# Study Questions: Nanobody Variants Against a YgjP-like Metallopeptidase Domain Protein

The target is a bacterial YgjP-like metallopeptidase domain-containing protein, and the binder is a nanobody. All structures here are modelled, and each binding outcome is a prediction from a computed judgement of the interface, not a measurement.

Target sequence: MSKWKDKYEFKKEVVKYADKLDVTFKRISVRPMSRKWASCSTDGNLNFNDELIEMDKKLGRYVIVHELLHFHYPNHGKLWKSLMRAYLGDYEKLEKQLKSISCR

Starting design: EVQLVESGGGLVQAGGSLRLSCAASGFTISIAYATWYRQAPGKEREWVAAIDSDGSTLYADSVKGRFTISRDNSKNTVYLQMNSLKPEDTAVYYCNVRIVDPRIRRGRYWGQGTQVTVSS

Here is the predicted structure of the unmutated complex.
């Protein structure tokens, strides 16, 4: 129940959050990446690590909201943290889970 | 100076087809992330289909297999081919683009909308 169907479902979720957060981009890619879950180029290309597709949806949502909020809030200040909690709940638990995966 | 003009809407019987067009001016459509949205009376606007700058497409589950988004760069136009139309497809359809280009104010741009009405 908690897994992504495919990369297209993931991209649709990115668009959904981008609409809510008023974020502009020109392309979304889900592709192999090393040592990063996501990145955004100044040219408007959003990249997400394809390993996220095989994980719990909550982890993928964490990465999406995290990256999109940085378009408006470049630091992890109070407002950024407040919005992360509003969209994700206990996002710090999700962050910890992701860190335990990436170094294995 | 960025403009989007939708056309092709109208009244059609269930099971029928329509082709919507979104003609762009003031920028080159191939550099944009283009999206069709729709809004039925009393409902929130929902996204329907998207095509990115390299031609990759996405569809809402409710329209997948029935609708096709496409782009004709020579006409600077994005299309939405709508087949097997259902009464629940009745809505105002909006073209939207996201533009990331140093010559144009970065942001989202909307057309005025075109009405699609599907009767049983």
């Amino acid at each position: 129940m908690s897994k992504w169907k495919d990369k297209y479902e993931f991209k649709k979720e990115v668009v959904k959050y981008a609409d809510k957060l008023d974020v502009t981009f020109k392309r979304i890619s889900v592709r192999p990446m090393s040592r990063k879950w996501a990145s955004c180029s100044t040219d408007g290309n959003l990249n997400f690590n394809d390993e996220l597709i095989e994980m719990d949806k909550k982890l993928g949502r964490y990465v999406i909201v995290h990256e999109l909020l940085h378009f408006h809030y470049p630091n992890h200040g109070k407002l950024w943290k407040s919005l992360m909690r509003a969209y994700l709940g206990d996002y710090e638990k999700l962050e910890k889970q992701l860190k335990s995966i990436s170094c294995r | 100076e960025v403009q989007l003009v939708e056309s092709g809407g109208g009244l059609v019987q269930a099971g029928g087809s329509l082709r919507l067009s979104c003609a762009a001016s003031g920028f080159t459509i191939s550099i944009a992330y283009a999206t069709w949205y729709r809004q039925a009376p009393g409902k929130e606007r929902e996204w329907v289909a998207a095509i990115d700058s390299d031609g990759s497409t996405l569809y809402a589950d409710s329209v997948k297999g029935r609708f096709t988004i496409s782009r004709d760069n020579s006409k600077n136009t994005v299309y939405l081919q709508m087949n097997s139309l259902k009464p629940e497809d009745t809505a105002v359809y909006y073209c939207n683009v996201r533009i990331v280009d140093p010559r144009i104010r970065r942001g989202r741009y909307w057309g005025q909308g075109t009405q699609v009405t599907v009767s049983s």

Numbering runs sequentially along each chain, so it is not a standard antibody scheme.

In its modelled pose, the starting design sits against a target helix (Y8 to D19), the loop after it (D22 to K26) and the strand residue R27. From the binder's CDR1, Y33 packs on target V15, F25 and K26. In CDR2, L58 rests on Y8 and K11, while D54 forms a salt bridge with R27. In CDR3, R98 pairs with D19, R108 pairs with D19 and D22, and V100 and R106 cover T24. Framework residue D61 pairs with K12.

Each variant below changes the best design so far, beginning with this one.

## L58F with I99L

Is predicted binding to the target preserved, improved or reduced following L58F and I99L?

Result: Preserved, as predicted; the starting design remains the best so far.

L58, in CDR2, packs on target Y8 and K11; F58 also reaches K12 and V15. In CDR3, I99 only grazes T24, and L99 has no steady contact. The pose shifts: binder Y33 gains a hydrogen bond to the backbone of V23, but R98 loses its own bond there and its packing on F25. These gains and losses probably offset each other.

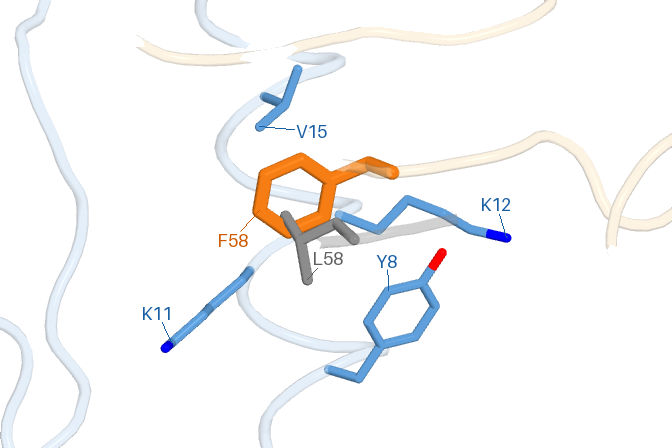
Close-up of L58F near target Y8, K11, K12 and V15, with the old side chain gray, the new one orange and the target's residues blue. Dashes in these pictures mark polar contacts in a single prediction; the text counts only contacts that most of the models share.

## I99L with R106Q

I99L and R106Q together: good idea or bad idea for predicted binding?

Result: Bad idea; predicted binding drops sharply, and the starting design stays the best so far.

Both residues are in CDR3, where R106 packs on target T24 and I99 just brushes it. The model cannot place this variant confidently, so its new contacts are unknown. I99L was tolerated beside L58F, so suspicion leans towards R106Q. Glutamine is shorter than arginine and uncharged, which may weaken its hold, but the pair does not prove it.

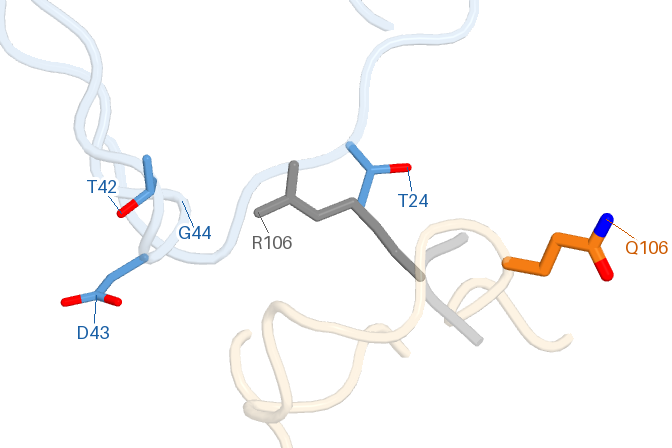
Close-up of R106Q laid onto the earlier design's pose, with target T24, T42, D43 and G44.

## D52G with R98Y

Before D52G and R98Y go on the order sheet: do they hurt predicted binding?

Result: Yes, predicted binding suffers badly; the starting design is kept.

D52, in CDR2, packs on target R27. R98, in CDR3, pairs with D19, hydrogen-bonds to the backbone of V23 and packs on T24 and F25. No trustworthy pose shows what replaces these contacts. Glycine has no side chain to rest on R27, a possible cause. Tyrosine also gives up the charge facing D19, but this pair cannot show how much that matters.

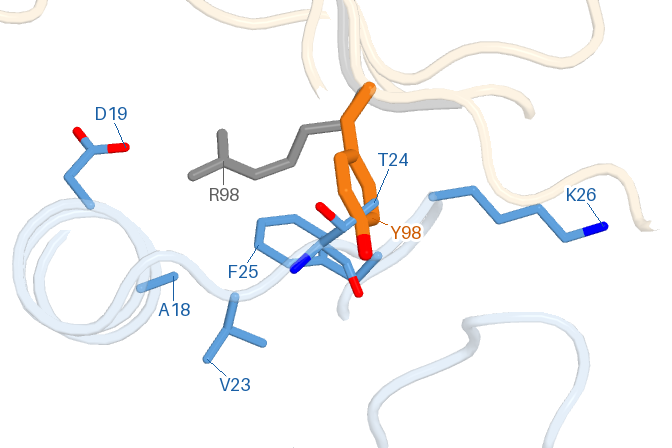
Close-up of R98Y laid onto the earlier design's pose, with target A18, D19, V23, T24, F25 and K26.

## L58I with I99A

If L58I and I99A were adopted, would they be worth keeping for predicted binding?

Result: No, predicted binding declines steeply, and the starting design still leads.

L58 packs on target Y8 and K11, while I99 only skims T24. The variant's own contacts cannot be read, because its placement is uncertain. Isoleucine is as greasy as leucine and about the same size, and I99 contributes little visible contact. The contacts therefore do not explain so large a fall.

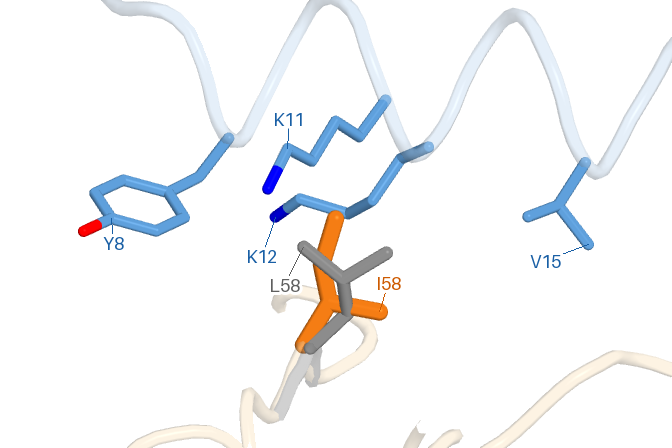
Close-up of L58I laid onto the earlier design's pose, with target Y8, K11, K12 and V15.

## D52K with R108I

Is predicted binding to the target diminished in the D52K and R108I variant?

Result: Yes, greatly diminished by prediction; the starting design remains in place.

D52 packs on target R27, and R108, in CDR3, forms salt bridges with D19 and D22. The modelled pose becomes unreliable. Charge is the likely problem: lysine brings a positive group towards positive R27, while isoleucine cannot pair with either aspartate. Which replacement does more harm is unresolved.

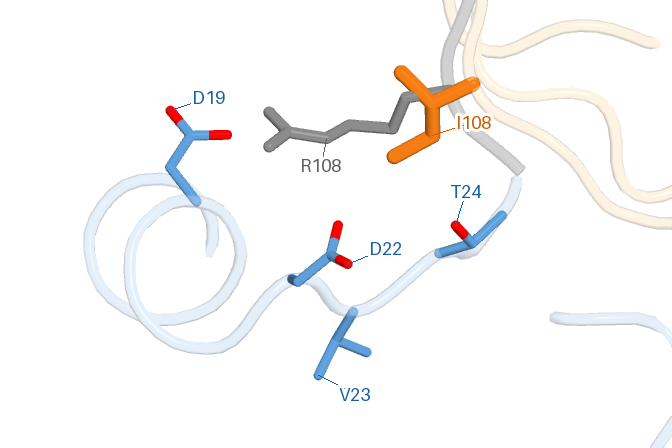
Close-up of R108I laid onto the earlier design's pose, with target D19, D22, V23 and T24.

## R106P with R108K

Is predicted binding preserved, improved or reduced following R106P and R108K?

Result: Reduced, and by a large predicted margin; the starting design is retained.

R106 packs on target T24, and R108 pairs with D19 and D22. No dependable new contacts emerge. Lysine keeps the positive charge at 108, so charge loss there cannot be the explanation. Proline does remove R106's long, charged side chain, which may matter, but the two effects are not separated.

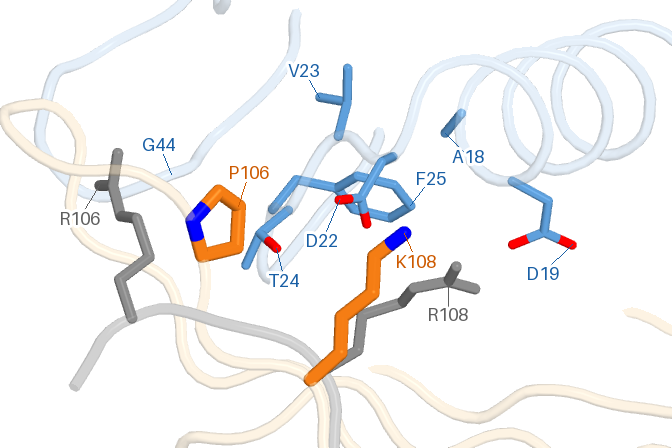
Close-up of R108K and R106P laid onto the earlier design's pose, with target A18, D19, D22, V23, T24, F25 and G44.

## G107P with R108F

G107P plus R108F: good idea or bad idea for predicted binding?

Result: Bad idea; predicted binding falls far, leaving the starting design as the best so far.

G107, in CDR3, lightly touches target T24, beside R108 with its salt bridges to D19 and D22. The model gives no firm placement for the variant. Phenylalanine is uncharged and cannot replace those salt bridges, a plausible reason for the loss, though G107P may contribute too.

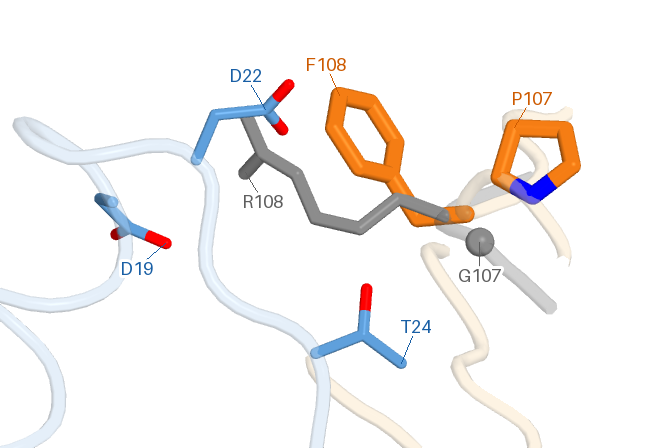
Close-up of R108F and G107P laid onto the earlier design's pose, with target D19, D22 and T24.

## Y33F with Y59R

Before Y33F and Y59R go on the order sheet: do they hurt predicted binding?

Result: No, they help; predicted binding improves, and this variant becomes the best design so far.

Y33 packs on target V15, F25 and K26; F33 keeps all three and adds I28. At 59, in CDR2, the binder's backbone hydrogen bond to K12 survives the change of side chain. One drawback is binder K64 now lying near target K5, like charge by like charge. Phenylalanine's less polar ring probably suits the greasy patch, but the pair shares the credit.

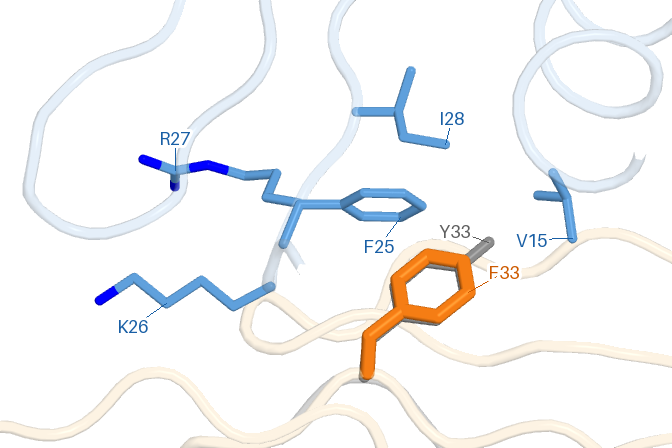
Close-up of Y33F with target V15, F25, K26, R27 and I28.

## A32V with D52Q

If A32V and D52Q were adopted, would they be worth keeping for predicted binding?

Result: Yes, predicted binding improves again, and both join F33 and R59 in the best design so far.

A32, in CDR1, has no steady contact, and V32 only grazes target K26. D52 packs on R27; Q52 keeps that, adds I28, and its side chain hydrogen-bonds to I28's backbone. The backbone bond from binder R59 moves from K12 to Y8. Glutamine's longer, polar side chain may account for the gain, though A32V is not ruled out.

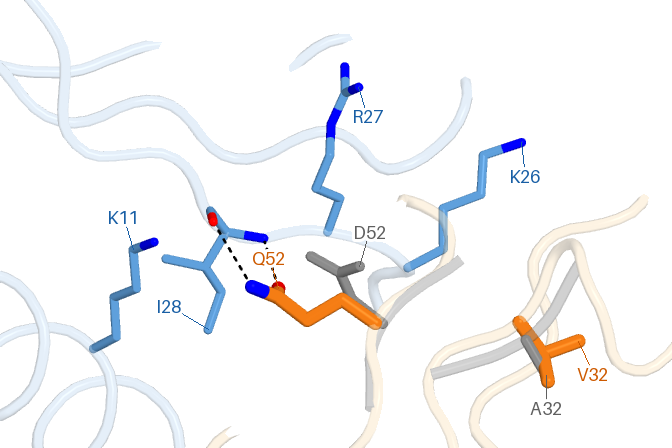
Close-up of D52Q and A32V with target K11, K26, R27 and I28.

## L58W with R106Y

Is predicted binding to the target diminished in the L58W and R106Y variant?

Result: Yes, severely diminished by prediction; the best design so far is unchanged.

L58 now packs on target Y8, K11 and K12. R106 packs on T24 and its side chain hydrogen-bonds to T24's backbone. With these replacements, the model loses confidence in the pose. Tryptophan may be too bulky for the space leucine fills, but R106Y also removes a charged side chain, so blame stays shared.

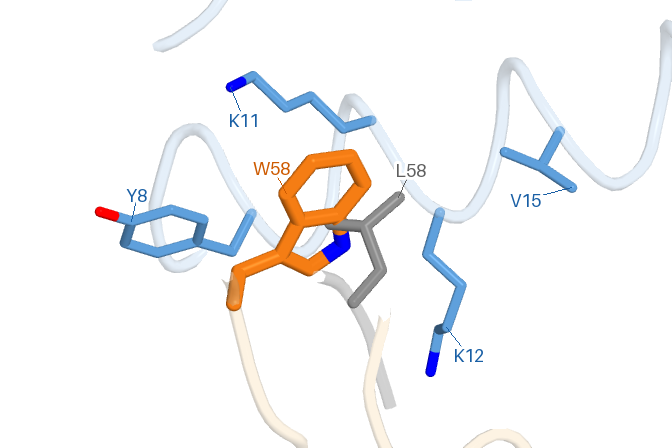
Close-up of L58W with target Y8, K11, K12 and V15.

## R59F with R98L

Is predicted binding preserved, improved or reduced following R59F and R98L?

Result: Improved, as predicted; F59 and L98 enter the best design so far.

R98 gives up its salt bridge with target D19 and its bond to V23's backbone, yet L98 still packs on T24 and F25. F59's backbone bonds to both Y8 and K12. Elsewhere, binder K64 leaves K5 and packs on Y8, and R106 gains a bond to T42's backbone. Leucine's greasy side chain may suit F25 well enough to offset the lost charge pair, but R59F came with it.

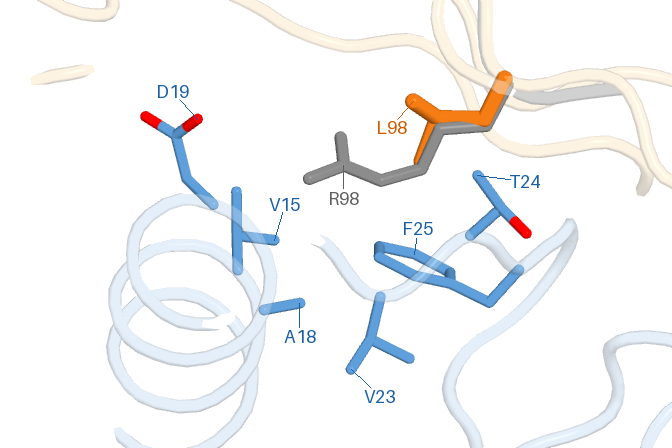
Close-up of R98L with target V15, A18, D19, V23, T24 and F25.

## L58V with I99L

L58V and I99L together: good idea or bad idea for predicted binding?

Result: Bad idea; predicted binding drops heavily, and the best design so far stands.

L58 packs on target Y8, K11 and K12, whereas I99 barely meets T24. The variant's placement is too uncertain to read. Valine is smaller than leucine and may cover less of the helix. I99L was harmless beside L58F in the starting design, which points towards 58 without settling it.

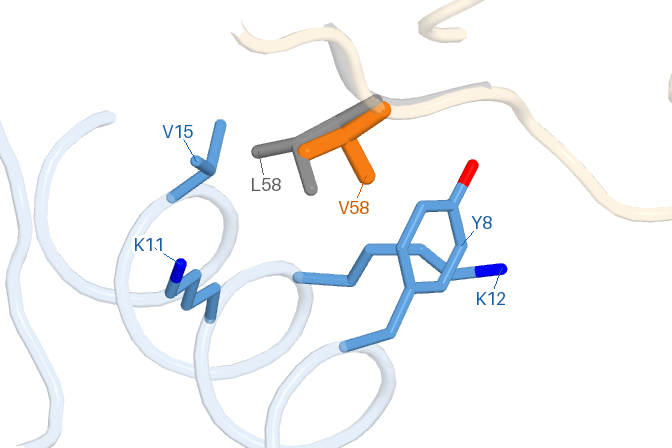
Close-up of L58V laid onto the earlier design's pose, with target Y8, K11, K12 and V15.

## F33Y with F59V

Before F33Y and F59V go on the order sheet: do they hurt predicted binding?

Result: Yes, predicted binding suffers greatly; F33 and F59 stay.

F33 packs on target V15, F25 and K26, and F59's backbone bonds to Y8 and K12. The model offers no secure view of the variant. The starting design carried Y33 in a readable pose, and F59's listed contacts come from its backbone, so the contacts do not explain the size of this drop.

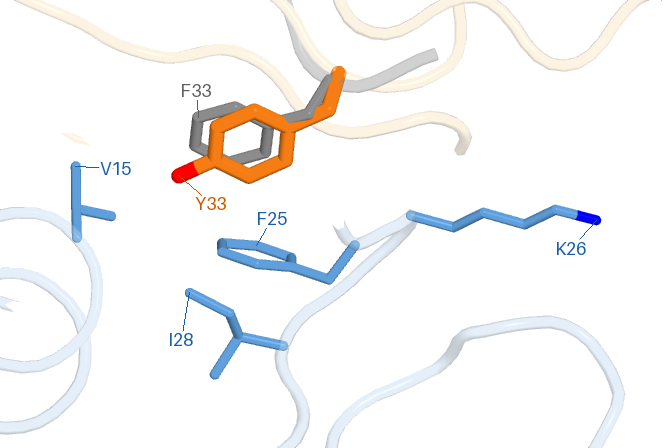
Close-up of F33Y with target V15, F25, K26 and I28.

## L98M with R108F

If L98M and R108F were adopted, would they be worth keeping for predicted binding?

Result: No, predicted binding declines drastically, so neither is adopted.

L98 packs on target T24 and F25. R108 pairs with D19 and D22, and its side chain also hydrogen-bonds to the backbones of A18 and V23. What follows the change cannot be modelled reliably. Methionine remains greasy, so the uncharged phenylalanine at 108 is the likelier culprit, though not an isolated one.

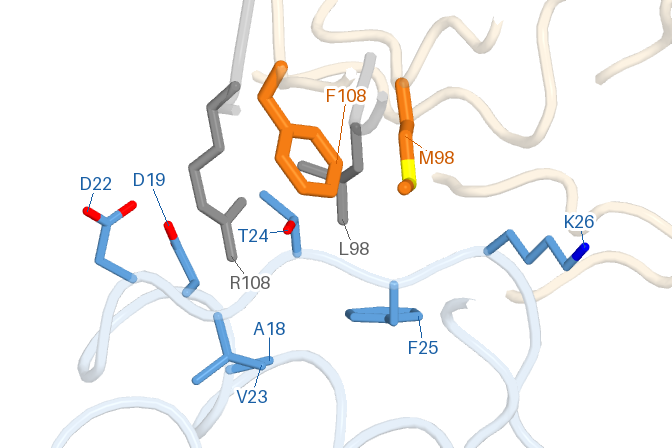
Close-up of R108F and L98M laid onto the earlier design's pose, with target A18, D19, D22, V23, T24, F25 and K26.

## L58Q with L98I

Is predicted binding to the target diminished in the L58Q and L98I variant?

Result: Yes, very much so by prediction; the best design so far holds its place.

L58 packs on target Y8, K11 and K12, and L98 on T24 and F25. Neither new side chain has a dependable position. Glutamine's polar end is probably a poor substitute for leucine's greasy packing, but L98I could also contribute.

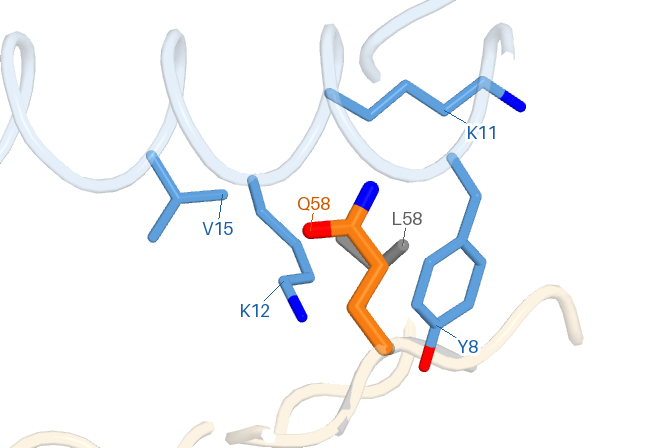
Close-up of L58Q laid onto the earlier design's pose, with target Y8, K11, K12 and V15.

## F59T with G107T

Is predicted binding preserved, improved or reduced following F59T and G107T?

Result: Reduced, with a large predicted loss; F59 and G107 remain.

F59's backbone bonds to target Y8 and K12, while G107 merely brushes T24. The variant has no settled pose. Threonine still has a backbone to offer at 59, and G107 touches little, so the contacts leave this result unexplained.

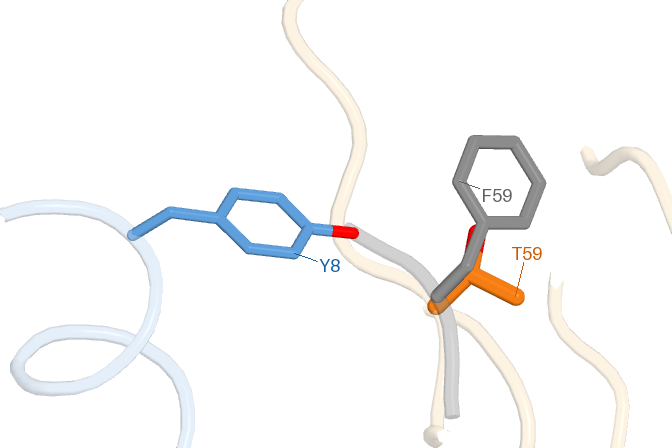
Close-up of F59T with target Y8.

## L58Y with R106G

L58Y and R106G: good idea or bad idea for predicted binding?

Result: Bad idea; predicted binding plunges, and the best design so far is unchanged.

L58 packs on target Y8, K11 and K12. R106's side chain hydrogen-bonds to T24 and to the backbones of T24 and T42. The model again fails to seat the variant securely. Glycine has no side chain to make R106's bonds, a probable factor, while L58Y's share is unknown.

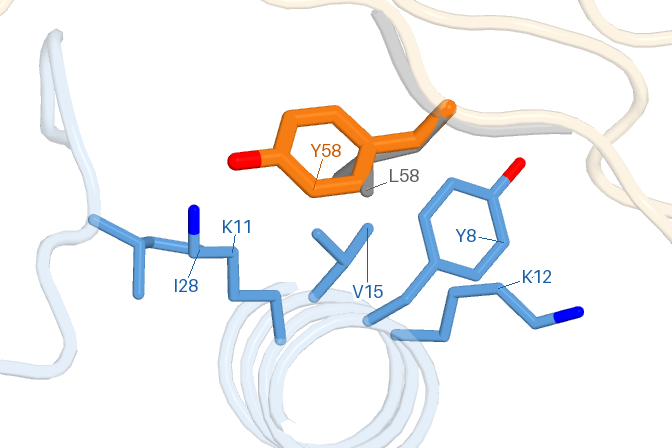
Close-up of L58Y laid onto the earlier design's pose, with target Y8, K11, K12, V15 and I28.

## The overall best design

The overall best is the design carrying A32V, Y33F, D52Q, Y59F and R98L relative to the start. It is predicted to bind far better than the starting design, through a confidently modelled interface.

Final design: EVQLVESGGGLVQAGGSLRLSCAASGFTISIVFATWYRQAPGKEREWVAAIQSDGSTLFADSVKGRFTISRDNSKNTVYLQMNSLKPEDTAVYYCNVLIVDPRIRRGRYWGQGTQVTVSS

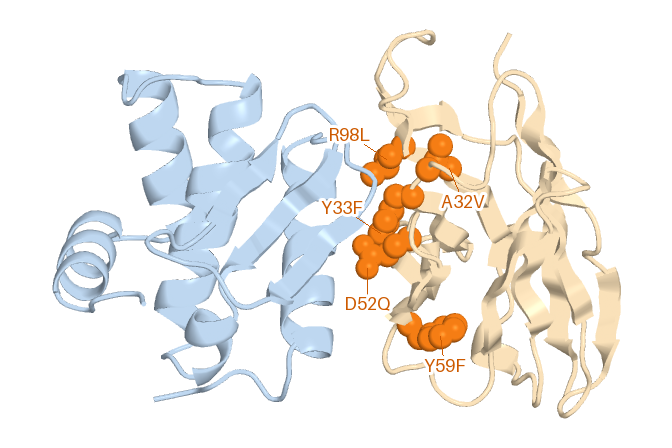
The whole final complex, target pale blue and binder pale orange, with the side chains that differ from the start as orange spheres.

## What this target wants from a binder

The predictions favor a greasy side chain at binder 58 against target Y8, K11 and K12. Leucine serves best here; phenylalanine was neutral in the starting design, while isoleucine, valine, glutamine, tryptophan and tyrosine all appeared in failing pairs. At 33, an aromatic residue suits V15 and F25, with phenylalanine in the best design.

Keep arginine at 108, facing D19 and D22: isoleucine, phenylalanine and even lysine came with large losses. Keep arginine at 106 too, near T24 and T42, since no replacement there succeeded. At 98, leucine against T24 and F25 looks better than a charge is needed, while tyrosine, methionine and isoleucine fell in failing pairs.

At 52, glutamine's polar reach to I28 is favored; avoid glycine, and avoid lysine near R27. At 59, phenylalanine is in the best design and arginine was tolerated, but valine and threonine accompanied losses. G107 is best left alone. Because every variant paired two replacements, these are leanings, not proofs, for any single position.